Biochemist: The target is the sulfur carrier protein ThiS from Fodinibius: MKLIVNGEQVKTETDTLEQLLHTFELEDAEKGVAVAVNDAVVTKDKWPDYQLDEQDRVEIIRATQGG

The starting antibody Fv is: VH: QVQLQESGPGLVKPSETLSLTCTVSGGSISEEFNYWGWIRQPPGKGLEWIGSIQSRGTTYYNPSLKSRVTISVDTSKNQFSLKMNSMTAADTAVYYCARQDFVIFDDPGPRLSILFPYWGQGTLVTVSS VL: QSALTQPPSVSGAPGQRVAISCTGSSANIGAGNIVHWYQQLPRTAPKLLIYGNNRRSSGVPDRFSGSQSGTSASLVITGLQPEDEADYFCQSSRISPRTVVFGTGTKVTVL

Folding the sequences together gives this model.
Amino acid sequence: MKLIVNGEQVKTETDTLEQLLHTFELEDAEKGVAVAVNDAVVTKDKWPDYQLDEQDRVEIIRATQGG
Amino acid sequence: QVQLQESGPGLVKPSETLSLTCTVSGGSISEEFNYWGWIRQPPGKGLEWIGSIQSRGTTYYNPSLKSRVTISVDTSKNQFSLKMNSMTAADTAVYYCARQDFVIFDDPGPRLSILFPYWGQGTLVTVSS
Amino acid sequence: QSALTQPPSVSGAPGQRVAISCTGSSANIGAGNIVHWYQQLPRTAPKLLIYGNNRRSSGVPDRFSGSQSGTSASLVITGLQPEDEADYFCQSSRISPRTVVFGTGTKVTVL
């Protein structure tokens, strides 16, 4: 599967958003991370079941929790 | 503590290209998932976002300026830069670099918002012949 | 070019309450947008004052408060002090299309 992660093309064998984020979060804690797929925010409770599609645009962002 | 400092010429002739650099200290520009922005303020007027760059190189531009703006990063120098072509008197302003952060809200549904918690001191750029 | 609308100026005596409105258009920010506020003292860079509609940045006194309803936001200063004399800017954003919009600015004068 080919994805676009923060503007870079990434080849991955992962199927879900949680699996993809695991490959990126080995150097970083999950705290303070927000994710958008195709410009729509995907909340953390949905990451395990969020199925990725070919050429999905994933934006990983450091974010502070608001209200 | 992250600190930002603008540098570049204070005077630009009409039709020429502005080139500004922002030096980041007290932190690394190459840290993943960070964003950096350029904002300008004409004398006595409001603030205008020019654009932002993500540490991996992806850029976002104000649609009204996009055709003449390029933002880039130099990780080896811990700097990011602004180039703006075809300068006119209307482009006379104080130019700020800033760190861009995000805040997320969950209610009524997930939303991201952009803010700028750290700013450089600003540099006045005058466009005059 | 788009901006959030703010009154050009407001004034009050020391100890009084002042309020600054910030109004977007549906073409610029849409309904329910999150608003941040910046204070700009004379000849200085803007400083983050209120973020996420109503949260004070570190070191900001509790006499500063923010609120948001619909397409409008408000910054309130109670117990107005001479050092509050500055320009104040609201700011919102959209993620897609990626945009950042600042308000027109309000000069607060302490009488």

Structural biologist: The structures, and every verdict on whether binding rises, falls or holds steady, are computed rather than measured.

Biochemist: Numbering sequentially along the heavy (H:) and light (L:) chains, what does H:F102Y in CDR-H3 do?

Structural biologist: The modelled interaction gets stronger, and this variant becomes the running best. Like phenylalanine, H:Tyr102 rests against target Ile61 and Ala63 and makes a backbone hydrogen bond with Thr64. Its hydroxyl has no evident partner, but H:Phe33 gains a backbone hydrogen bond with target Arg62, so the benefit may be indirect.

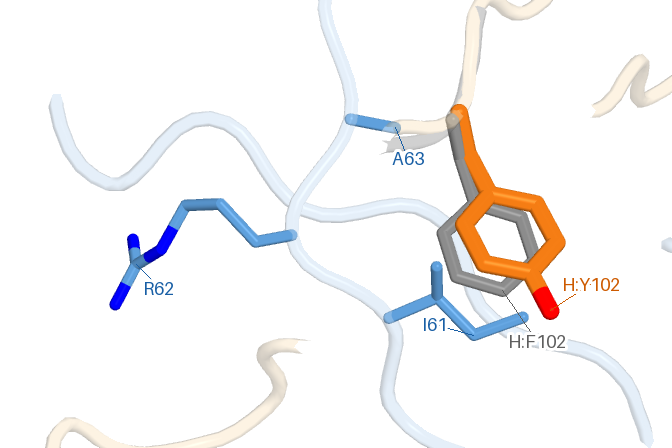
H:F102Y, with the old side chain gray, the new one orange, and target Ile61, Arg62 and Ala63 blue. Dashes in these pictures mark polar contacts in a single prediction; a bond that most other predictions lack is treated as absent in the text.

Biochemist: What about H:Y35S/H:D106T, in CDR-H1 and CDR-H3?

Structural biologist: The calculation strongly disfavors the pair, so it is dropped. In the running best, H:Tyr35 hydrogen-bonds to target Glu59 and leans on Ile61, while H:Asp106 hydrogen-bonds to target Gln65. The variant cannot be placed reliably, leaving its contacts unknown. Serine is probably too short to do tyrosine's work, but either mutation could be responsible.

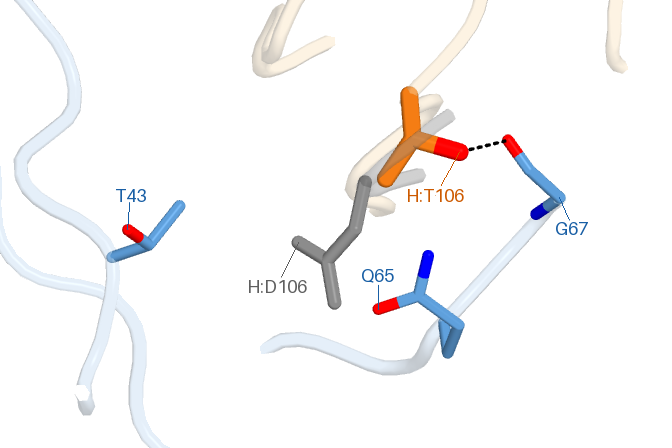
H:D106T with target Thr43, Gln65 and Gly67.

Biochemist: How does H:E32D in CDR-H1 fare?

Structural biologist: Predicted binding is about the same, and glutamate stays. Either acid only grazes target Arg62, so shortening the side chain seems to have little to disturb.

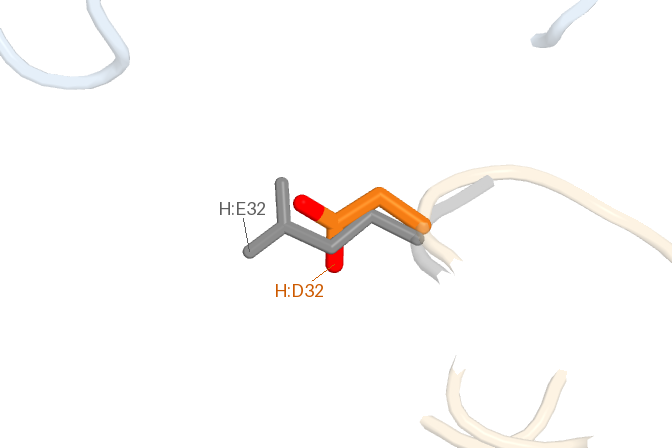
H:E32D, with no target residue near enough to draw.

Biochemist: And H:Y102F/L:R98K, which pairs a reversion with a CDR-L3 mutation?

Structural biologist: This is expected to reduce affinity greatly, and neither mutation is kept. H:Phe102 retains the tyrosine's contacts, and L:Lys98 preserves arginine's salt bridge to target Glu59 while also lying against that residue. Elsewhere, H:Phe33 picks up target Asn6 but loses its packing and backbone bond with Arg62, and H:Tyr35 comes away from target Ile61. Lysine lacks arginine's broad, flat hydrogen-bonding group and might seat the target differently, though this variant cannot separate the two mutations.

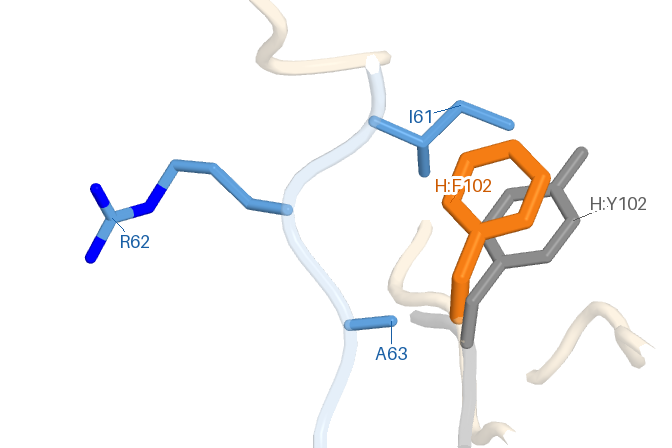
H:Y102F beside target Ile61, Arg62 and Ala63.

Biochemist: What happens with H:V103I in CDR-H3?

Structural biologist: It is favored by the calculation and joins the running best. Valine only brushes target Thr64 and Gly66, whereas isoleucine settles against Gly66. Glycine leaves its backbone exposed, and the extra carbon plausibly supplies the reach to cover it.

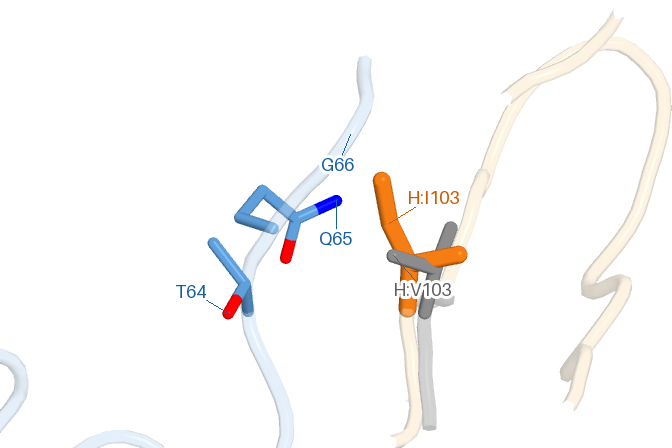
H:V103I with target Thr64, Gln65 and Gly66.

Biochemist: Further along that loop, what comes of H:R111Q?

Structural biologist: The modelled interaction hardly changes, so arginine remains. Neither residue keeps up a contact with the target, which suggests that this positive charge contributes little to the interface.

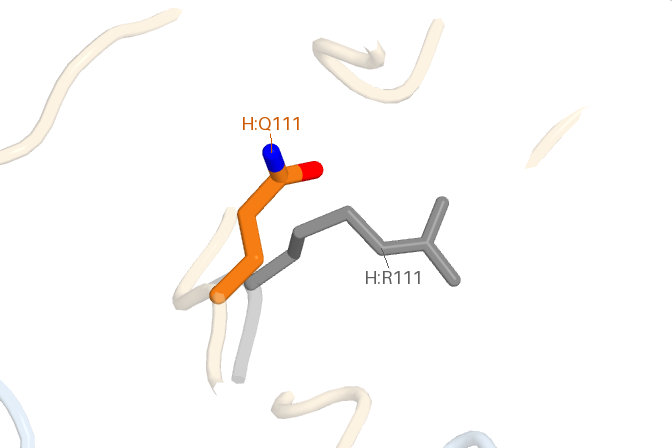
H:R111Q, with no target residue close enough to show.

Biochemist: What does H:E31M do in CDR-H1?

Structural biologist: Expected affinity stays roughly level, and the mutation is not adopted. H:Glu31 forms a salt bridge with target Arg62, while methionine finds no lasting partner. The bridge may be worth little overall, as often happens when pairing two charges barely repays the cost of taking them out of water.

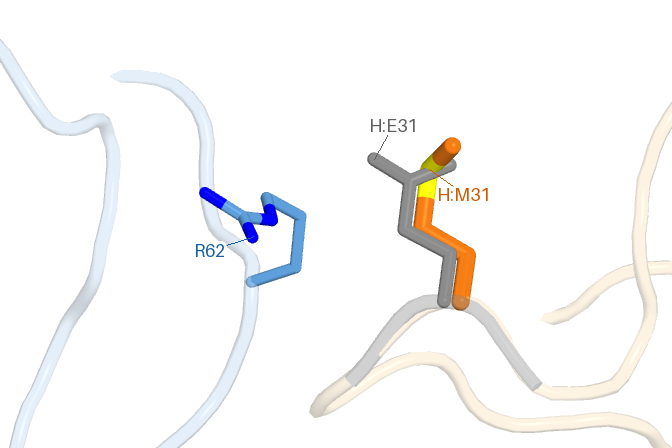
H:E31M near target Arg62.

Biochemist: And H:Q54I, in CDR-H2?

Structural biologist: The modelled interaction gets weaker, so glutamine is retained. Both side chains lie against target Asn6, and the contacts alone do not explain the loss. One possibility is that a flexible amide suits this polar neighbor better than a branched hydrocarbon does.

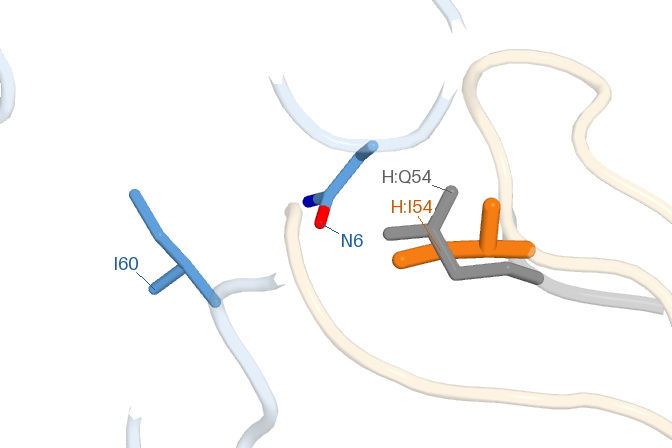
H:Q54I with target Asn6 and Ile60.

Biochemist: How does L:I95F in CDR-L3 turn out?

Structural biologist: It is expected to enhance affinity and is carried forward. Isoleucine has no persistent contact with the target, but phenylalanine reaches Ala36, Asp39 and Ile61 there. Target Ala36 and Ile61 offer a nonpolar patch on the strands, and covering it with a longer, flat side chain is the likely source of the gain.

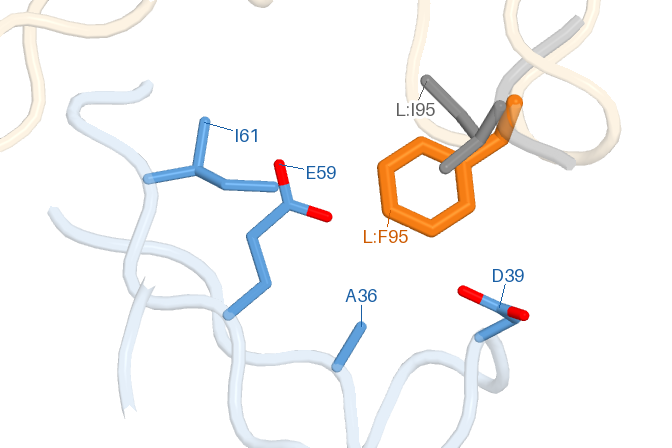
L:I95F with target Ala36, Asp39, Glu59 and Ile61.

Biochemist: What about H:L112F in CDR-H3?

Structural biologist: The calculation disfavors it, and leucine stays. H:Leu112 sits against target Ala34 and Val41; phenylalanine keeps both and adds Ile61. L:Ser96 also gains a hydrogen bond to target Asp39, but H:Ile103 loses its packing against target Gly66. The larger ring may displace the loop, costing more than the added contacts return.

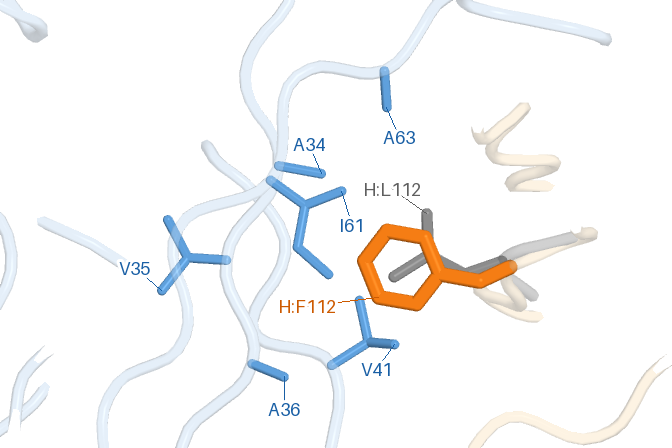
H:L112F among target residues including Ala34, Val41 and Ile61.

Biochemist: And H:L112I at the same position?

Structural biologist: There is no appreciable change in predicted binding, so the running best stands. Isoleucine holds on to target Val41 while giving up Ala34. Taken with the phenylalanine result, this suggests that a moderate aliphatic size matters more here than the exact branching.

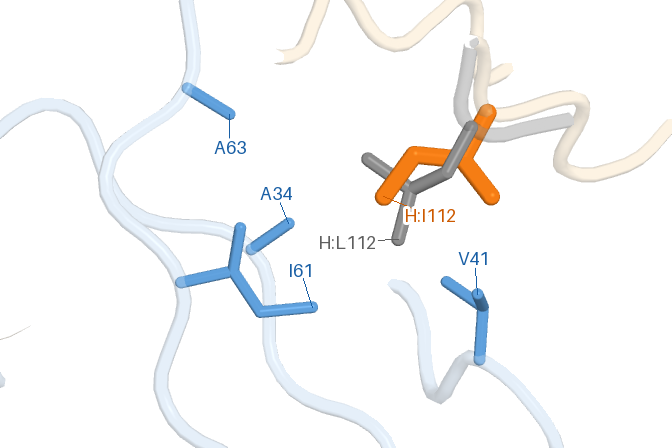
H:L112I with target Ala34, Val41, Ile61 and Ala63.

Biochemist: What is the result for H:Y102E/H:D107Y, both in CDR-H3?

Structural biologist: The modelled interaction becomes far weaker, and the pair is discarded. Beforehand, H:Tyr102 covers target Ile61 and Ala63 and pairs with the Thr64 backbone, while H:Asp107 just skims target Gly67. No dependable arrangement emerges for the variant. Putting a carboxylate against nonpolar side chains would plausibly be costly, but the mutation at H:107 could contribute too.

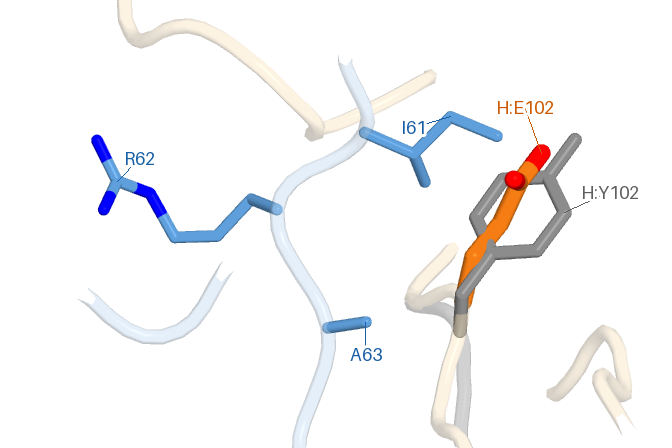
H:Y102E, laid onto the earlier design's pose, with target Ile61, Arg62 and Ala63.

Biochemist: How does H:E32D behave in the present running best?

Structural biologist: Once again the calculation shows no real preference, and glutamate is left in place. Both residues make only glancing contact with target Arg62, consistent with a position at the rim of the interface.

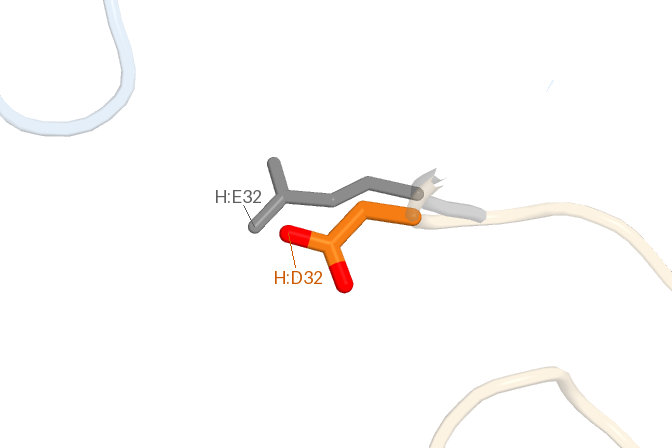
H:E32D, with no target residue within drawing distance.

Biochemist: What do the neighboring CDR-H3 mutations H:I104Q/H:F105Y do?

Structural biologist: Together they strengthen the modelled interaction, and both enter the running best. H:Gln104 keeps the backbone hydrogen bonds with target Thr64 and Gly66, and a hydrogen bond from its backbone to Gln65 replaces isoleucine's packing there. H:Tyr105 rests on target Gly66, where phenylalanine covers Gly67 as well.

Other contacts disappear: the packing of H:Ile103 on target Gly66, the backbone bond between H:Asp106 and target Gly67, and the hydrogen bond from L:Arg55 to the target's Gly66 backbone. More polar residues may suit this polar, glycine-rich tail, but the contacts do not clearly explain the gain, and neither mutation can be credited alone.

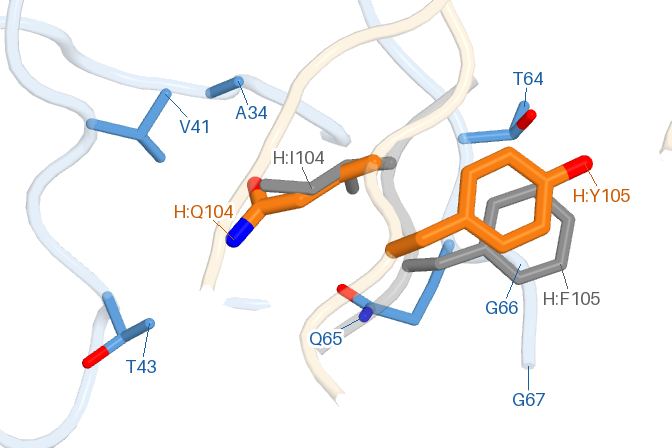
H:I104Q/H:F105Y with target residues including Thr64, Gln65, Gly66 and Gly67.

Biochemist: What follows from H:I103G, just beside them?

Structural biologist: Affinity is expected to fall, so isoleucine is kept. By now H:Ile103 touches target Thr64, Gln65 and Gly66 only lightly, and glycine retains just a faint contact with Thr64. With so little packing lost, flexibility may be the cause: a beta-branched residue favors an extended backbone, whereas glycine could loosen the segment that pairs with the target.

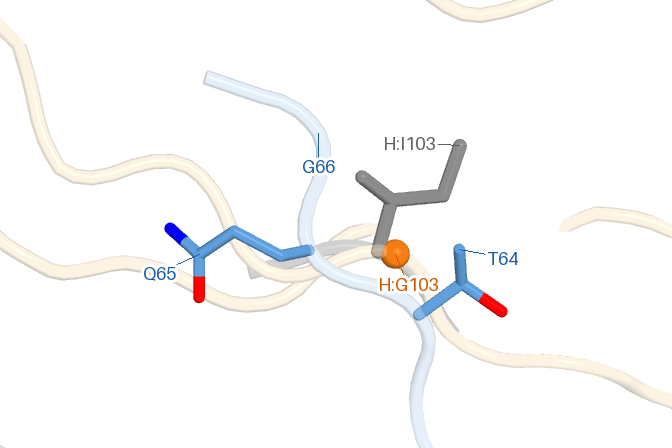
H:I103G beside target Thr64, Gln65 and Gly66.

Biochemist: And H:Y102F on its own?

Structural biologist: Predicted binding is essentially unchanged, and tyrosine stays. Both rings contact target Ile61 and Ala63, with the same backbone bond to Thr64. Tyrosine's earlier advantage therefore seems to depend on the surrounding sequence. This also casts suspicion on the lysine in H:Y102F/L:R98K, although the background differs and L:R98K never appears alone.

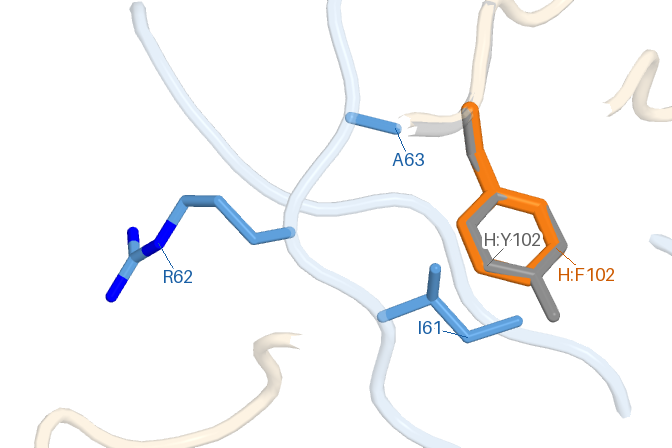
H:Y102F with target Ile61, Arg62 and Ala63.

Biochemist: What about H:E32P in CDR-H1?

Structural biologist: The calculation rates it about level with the running best, and it is not taken up. Proline, like glutamate, scarcely reaches target Arg62. The position appears to tolerate both losing its charge and having its backbone constrained.

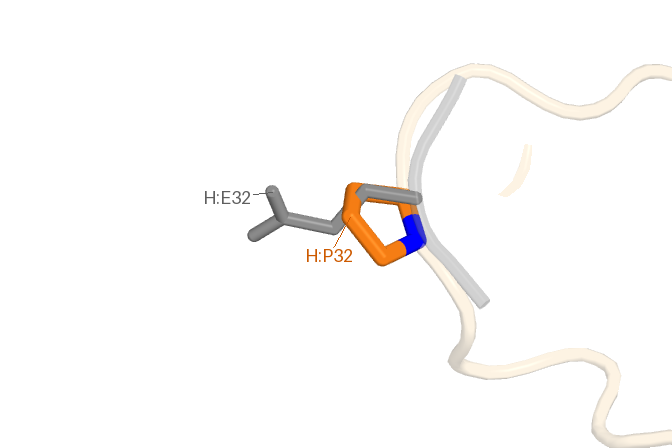
H:E32P, with no target residue near enough to appear.

Biochemist: Which design comes out best overall?

Structural biologist: The one carrying H:F102Y/H:V103I/H:I104Q/H:F105Y/L:I95F. Its modelled interaction is far stronger than that of the starting antibody, and its interface is predicted with confidence.

Its sequence is: VH: QVQLQESGPGLVKPSETLSLTCTVSGGSISEEFNYWGWIRQPPGKGLEWIGSIQSRGTTYYNPSLKSRVTISVDTSKNQFSLKMNSMTAADTAVYYCARQDYIQYDDPGPRLSILFPYWGQGTLVTVSS VL: QSALTQPPSVSGAPGQRVAISCTGSSANIGAGNIVHWYQQLPRTAPKLLIYGNNRRSSGVPDRFSGSQSGTSASLVITGLQPEDEADYFCQSSRFSPRTVVFGTGTKVTVL

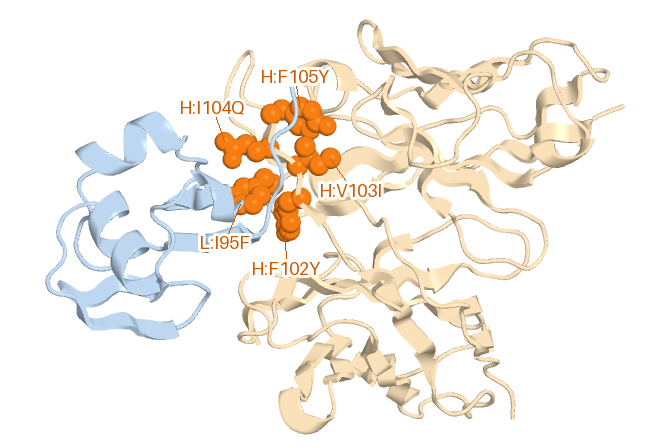
The whole final complex, with the target pale blue, the binder pale orange, and side chains that differ from the start as orange spheres.

Biochemist: So what does this target want from a binder?

Structural biologist: The predictions favor aromatic cover for the strand surface around target Ile61, supplied by H:Phe33, H:Tyr35, a tyrosine or phenylalanine at H:102, and L:Phe95, which also reaches target Ala36. Nearby, target Val41 is met by H:Pro110 and a medium aliphatic residue at H:112, either leucine or isoleucine.

They also favor backbone pairing between CDR-H3 and the target's tail, through H:102 and H:104 to Thr64 and Gly66. Isoleucine is the preferred residue of those tried at H:103, and H:Gln104 with H:Tyr105 is favored as a pair. Polar partners complete the modelled interface: H:Tyr35, H:Tyr60 and L:Arg98 for target Glu59, H:Gln54 and H:Thr58 for target Asn6, and H:Asp106 for target Gln65.

The calculation argues against glycine at H:103, phenylalanine at H:112 and isoleucine at H:54. Its largest penalties fall on H:Y35S/H:D106T, H:Y102F/L:R98K and H:Y102E/H:D107Y. Each alters a partner of target Glu59 or Ile61, though the blame within each pair is unresolved. The mutations tried at H:31, H:32 and H:111 make little predicted difference.